The target is the flagellar FliJ protein from Halioglobus.

Target sequence: MKTDAVNYLKDKAEQKKLSDTACFSRDRASKAHLQEQCNALHAYRNEYREKLRLALIEGSPLQLVQEYQVFIGSLDRAIEHANLSMERQERDIEQSMLNMKDSIREHASLNALCTRREERQIEEKNKRELKEMDMIVTSLYQRKQRSEL

Starting minibinder sequence: SKKKLNSLDLPMLRRLLAILVELFIFFSDNGDEPATETVHDAMKAVIQLAPENNDPEAFKEVPKLTDEEGIEDFMRIFESDDDDDDDDDDED

All structures and binding effects described here are computed, and none is measured.

## Candidate 1

In L5Y/T38A/L49M, the binder's loop residue Leu5 originally contacts target Ala55, Leu64 and Tyr68. In helix 2, Thr38 meets target Arg77, Ala78 and His81, and Leu49 meets Tyr68 and Phe71. Predicted affinity increases, and all three substitutions are kept. The binder shifts: Tyr5 retains only target Leu64, Ala38 only His81, and Met49 both aromatic partners. These reduced contacts do not explain the gain.

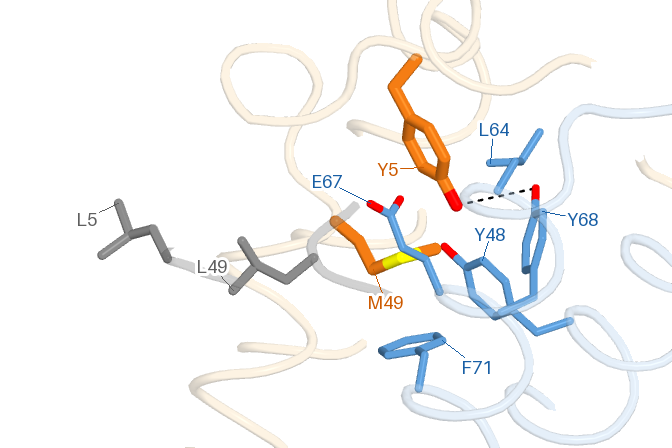
L5Y and L49M near target Leu64, Tyr68 and Phe71, with old side chains gray, new ones orange and target residues blue. Only one of the repeated predictions is pictured each time, with dashes for its possible hydrogen bonds; a bond that most other predictions lack is treated as absent in the text.

## Candidate 2

F27Y/A35R/K64Y alters Phe27 in helix 1, which lies against target Leu34, Ala82 and Ser85; Ala35, against target His81; and Lys64, which has no consistent partner. The candidate is expected to be a much weaker binder, and its placement is unreliable. An added hydroxyl or a long arginine may fit poorly at these close contacts.

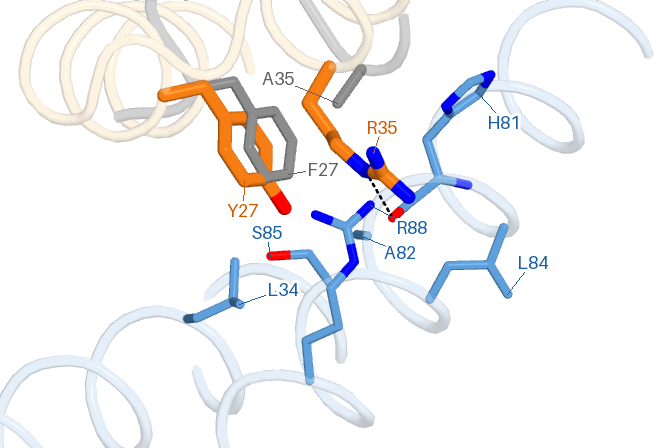
F27Y and A35R near target Leu34, His81 and Ser85.

## Candidate 3

Before I19M/N30Q/D32Y, Ile19 in helix 1 contacts target Gln37, Ala40 and Tyr44, Asn30 grazes Gln89, and loop residue Asp32 forms a salt bridge with Arg88. Predicted affinity decreases sharply, with no dependable binding arrangement. Tyrosine cannot supply the salt bridge, and methionine may fit less well than branched isoleucine.

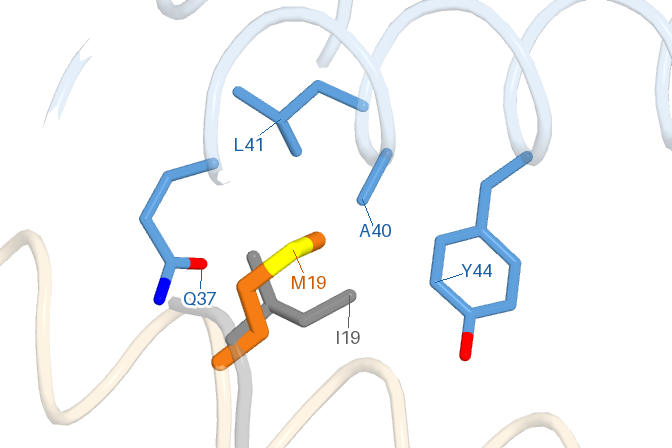
I19M near target Gln37, Ala40, Leu41 and Tyr44.

## Candidate 4

L13I/I19T/A35V changes Leu13, which rests on target Tyr48, along with Ile19 and Ala35, which face the target's Gln37–Tyr44 stretch and His81, respectively. The set is predicted to impair binding severely, leaving the binder's position uncertain. All three new residues branch at the beta carbon, which may strain the helices, and threonine offers less nonpolar surface.

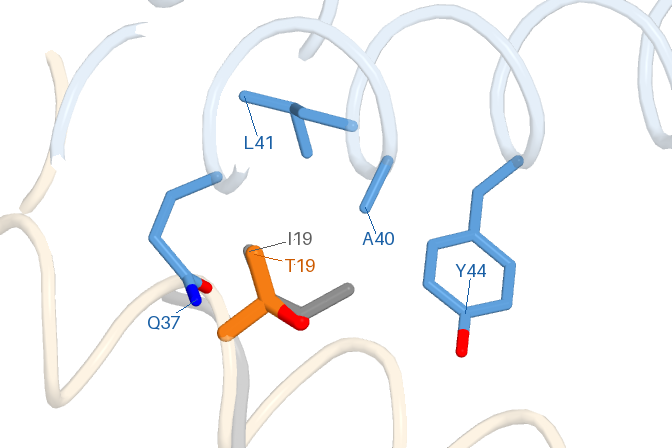
I19T near target Gln37, Ala40, Leu41 and Tyr44.

## Candidate 5

M12V/L20I/F59L replaces Met12, a loop residue touching target Tyr44, Glu47 and Tyr48; Leu20, touching target Leu41; and Phe59, outside the interface. This is expected to reduce affinity. The binder moves, Val12 keeps only target Tyr44, and Ile20 only brushes Leu41 and Leu75. Binder Asp9 also loses a salt bridge to target Lys51. Looser helix 1 packing may contribute.

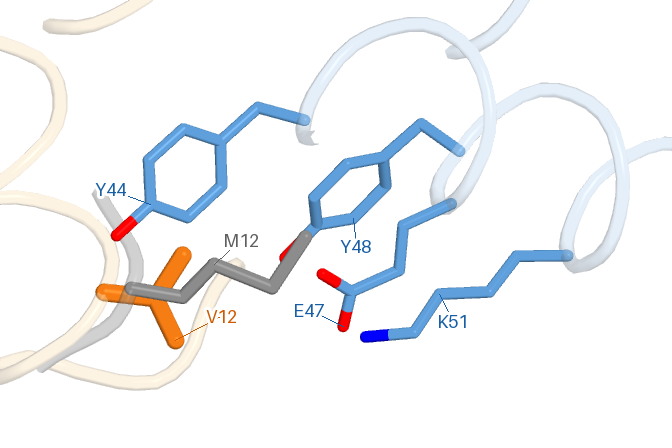
M12V near target Tyr44, Glu47 and Tyr48.

## Candidate 6

M12G/A18G/F26I/N30V removes the Met12 side chain from target Tyr44, Glu47 and Tyr48. In helix 1, Ala18 has no regular partner, Phe26 contacts target Leu34 and Gln89, and Asn30 grazes Gln89. The combination is predicted to improve binding and becomes the best design so far.

Gly12 makes little contact, Gly18 and Val30 make nothing lasting, and Ile26 meets target His33 and Leu34. As the binder shifts, its Leu16, Ile19 and Glu22 gain target Tyr48, Leu41 and Gln37, respectively. Smaller side chains may let helix 1 settle better, though no substitution is isolated.

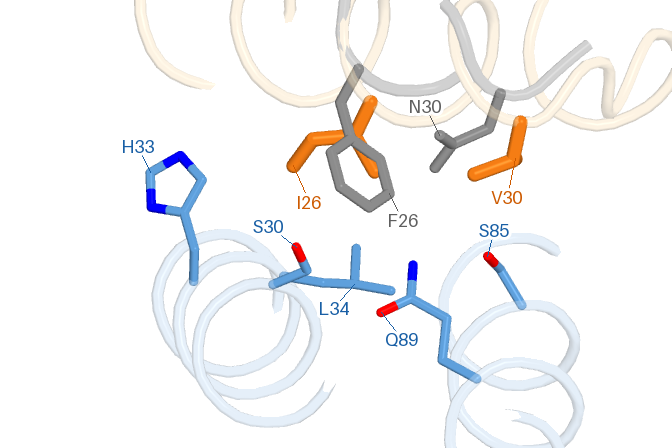
F26I and N30V near target His33, Leu34 and Gln89.

## Candidate 7

K3V/Q48K/E52D changes three residues without persistent target contacts, Gln48 in helix 2 and the others in loops. Predicted affinity is essentially unchanged, and the substitutions are dropped. Val3 reaches target Leu64, apparently to little effect, while the other two remain unengaged.

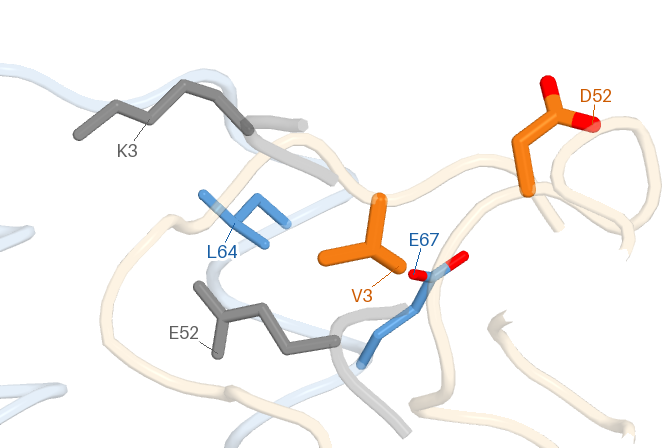
K3V and E52D with target Leu64 and Glu67.

## Candidate 8

Y5W/L20D/A38V acts on Tyr5, Leu20 and Ala38, which contact target Leu64, Leu41 and the Arg77/His81 pair, respectively. A much weaker binder is expected, and no convincing complex emerges. Aspartate places a charge beside a hydrophobic leucine, and valine may crowd the space at target His81.

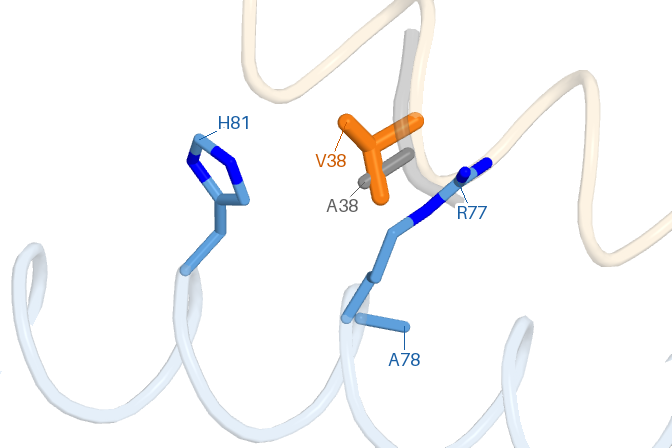
A38V near target Arg77, Ala78 and His81.

## Candidate 9

In Y5H/L16W/F27L, Tyr5 starts against target Leu64, Leu16 in helix 1 against Tyr44, Tyr48, Phe71 and Leu75, and Phe27 against Leu34, Ala82 and Ser85. Predicted affinity decreases greatly. His5 disengages and Leu27 keeps only target Leu34, while Trp16 adds Leu41 and Arg45. The binder shifts, suggesting that the large ring displaces it despite touching more residues.

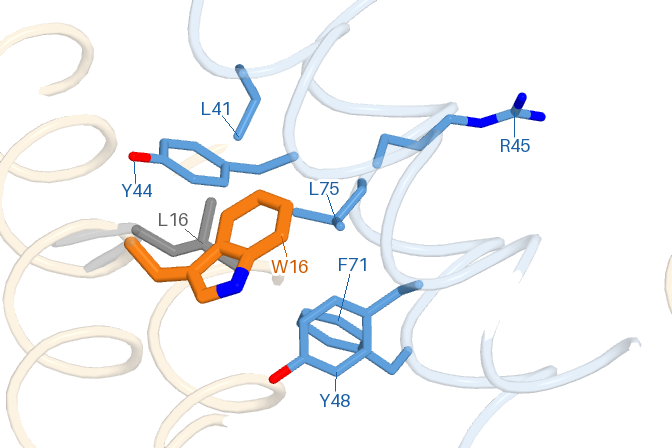
L16W among target Leu41, Tyr44, Arg45, Tyr48, Phe71 and Leu75.

## Candidate 10

L16S/E22Y/D41N replaces Leu16 in the target's aromatic cluster; Glu22, which hydrogen-bonds to target His33 and touches Gln37; and Asp41, which skims target Ser74. The substitutions are expected to reduce affinity drastically, and the binder cannot be placed reliably. Serine probably leaves the cluster unfilled, and tyrosine may disrupt the hydrogen bond.

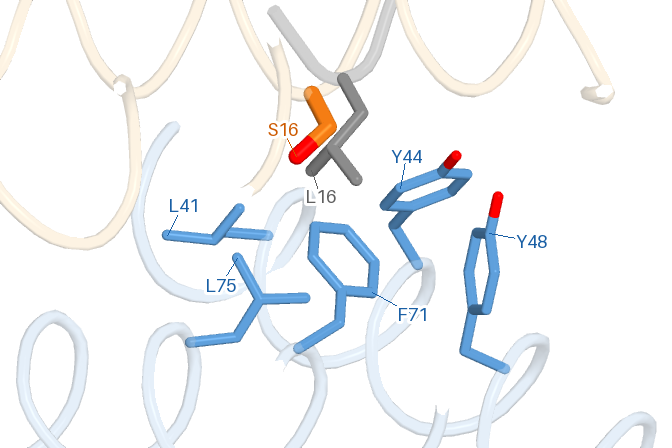
L16S among target Tyr44, Tyr48, Phe71 and Leu75.

## Candidate 11

Y5R/D9E/I19S involves Tyr5 at target Leu64, the unpartnered loop residue Asp9, and Ile19 at target Gln37, Ala40, Leu41 and Tyr44. This is predicted to impair binding heavily, with no well-defined arrangement. Trading two hydrophobic contacts for charged or polar groups is a plausible cause.

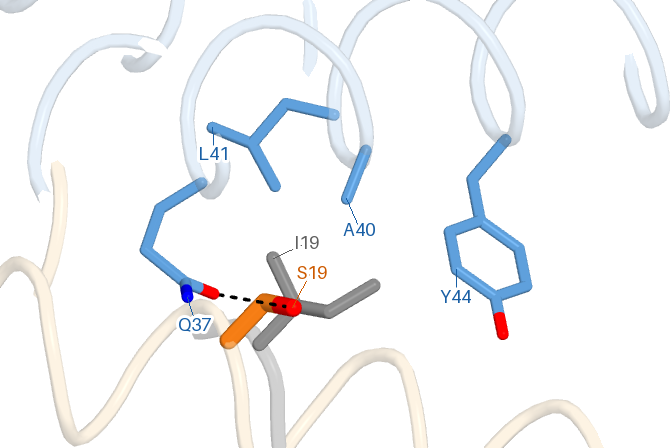
I19S near target Gln37, Ala40, Leu41 and Tyr44.

## Candidate 12

Y5K/L16F/M49H alters Tyr5 at target Leu64, Leu16 in the aromatic cluster, and Met49 at target Tyr68 and Phe71. Predicted affinity decreases steeply, and the geometry is unresolved. Phenylalanine may be too bulky here, while lysine and histidine bring polarity to largely nonpolar surfaces.

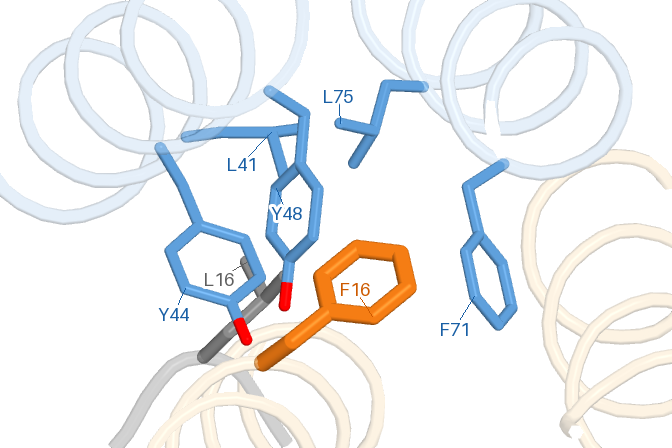
L16F among target Tyr44, Tyr48, Phe71 and Leu75.

## Candidate 13

L23D/D32T/A38L changes Leu23 in helix 1, which contacts target Gln37; Asp32, paired with Arg88; and Ala38, beside Arg77 and His81. The candidate is expected to be a far weaker binder and lacks a trustworthy placement. A partly buried charge, a missing salt bridge and crowding at position 38 could each contribute.

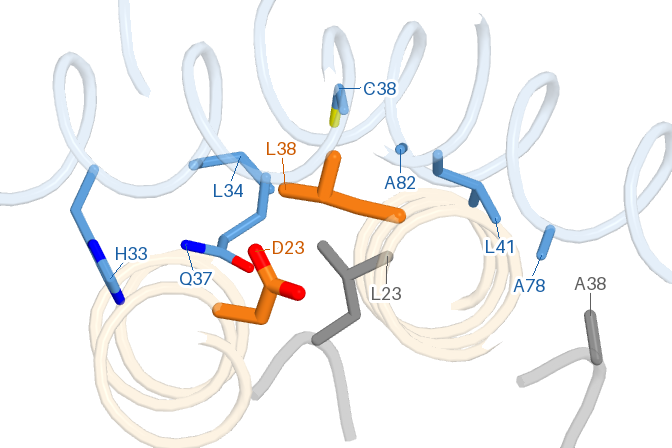
A38L and L23D, overlaid on the earlier complex, near target Gln37, Leu41 and Ala78.

## Candidate 14

Before G12A/I19T/P34E/A50V, Gly12 grazes target Tyr44 and Tyr48, Ile19 covers Gln37, Ala40, Leu41 and Tyr44, Pro34 skims His81, and Ala50 has no stable partner. The set is expected to reduce affinity. Thr19 retains only target Gln37 and Leu41, and binder Leu16 loses Tyr48 and Leu75. The lost packing seems to outweigh a new salt bridge from binder Asp41 to target Arg77.

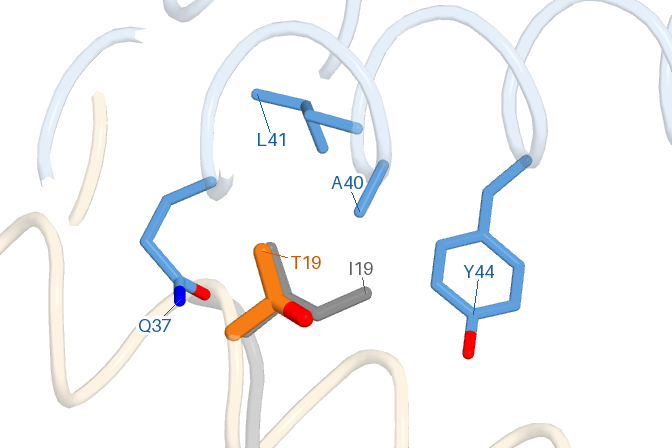
I19T near target Gln37, Ala40, Leu41 and Tyr44.

## Candidate 15

R15P/I25N/F27V changes three helix 1 residues: Arg15, hydrogen-bonded to target Tyr44; Ile25, which faces no consistent partner; and Phe27, against target Leu34, Ala82 and Ser85. The result is expected to be a stronger binder and is carried forward.

Pro15 and Val27 touch the target only lightly, and Asn25 stays unengaged. However, binder Leu10 now meets target Tyr48 and Phe71, and the Pro11 backbone hydrogen-bonds to Tyr48, while binder Leu16 loses Phe71 and Ala42 loses Ser74. Proline near the helix's start may reshape the preceding loop, although its effect is not tested alone.

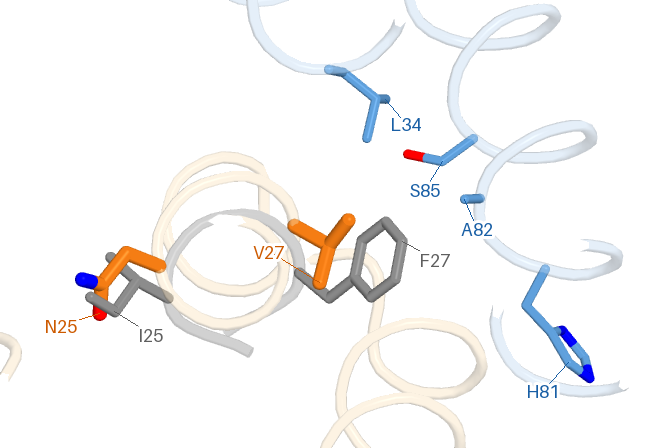
F27V and I25N with target Leu34, Ala82 and Ser85.

## Candidate 16

D9G/L10F/L16I replaces Asp9, which brushes target Lys51; Leu10, on Tyr48 and Phe71; and Leu16, on Tyr44, Tyr48 and Leu75. Predicted affinity decreases. Gly9 makes no lasting contact, Phe10 meets target Tyr48, Lys51 and Tyr68, and Ile16 exchanges Leu75 for Phe71. The binder shifts and its Leu23 loses target Leu41, suggesting that the leucines fit better.

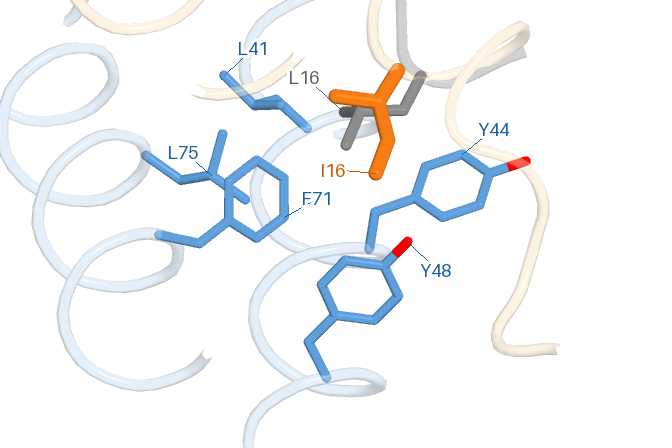
L16I among target Tyr44, Tyr48, Phe71 and Leu75.

## Final design and target preferences

Candidate 15 is best overall, combining its substitutions with those of candidates 1 and 6. It has a confidently modelled interface and is expected to be a much stronger binder than the starting design.

Final sequence: SKKKYNSLDLPGLRPLLGILVELFNIVSDVGDEPATEAVHDAMKAVIQMAPENNDPEAFKEVPKLTDEEGIEDFMRIFESDDDDDDDDDDED

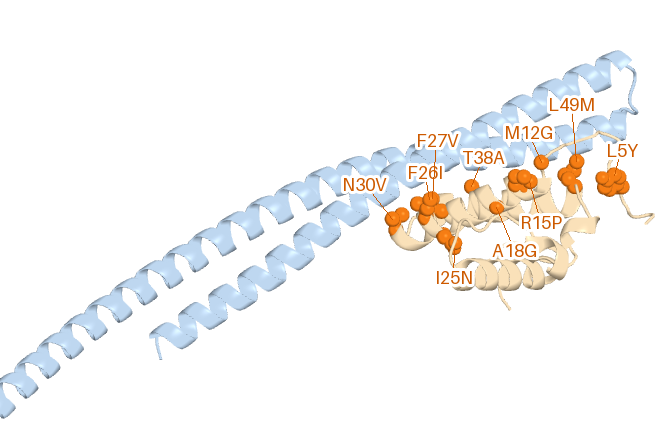
The final complex, with the target pale blue, the binder pale orange and side chains that differ from the start as orange spheres.

The predictions favor medium-sized hydrophobic side chains along the target's helices. Binder Leu8, Leu10, Leu16, Ala45, Val46 and Met49 cover the largely aromatic patch of target Tyr44, Tyr48, Tyr68, Phe71 and Leu75. Binder Ile19, Leu20, Leu23 and Ile26 extend the packing past target Leu41 to Leu34, while small Ala35 and Ala38 suit His81. Polar anchors join binder Glu22 to target His33, Asp32 to Ser85 and Arg88, and the Leu8 and Pro11 backbones to Tyr68 and Tyr48.

The predictions disfavor replacing binder Leu16, Ile19 or Asp32, enlarging Ala35 or Ala38, and placing charges at positions 20 or 23. Because substitutions are always tested in groups, these preferences remain inferences, but they point to fit mattering more than size or added contacts.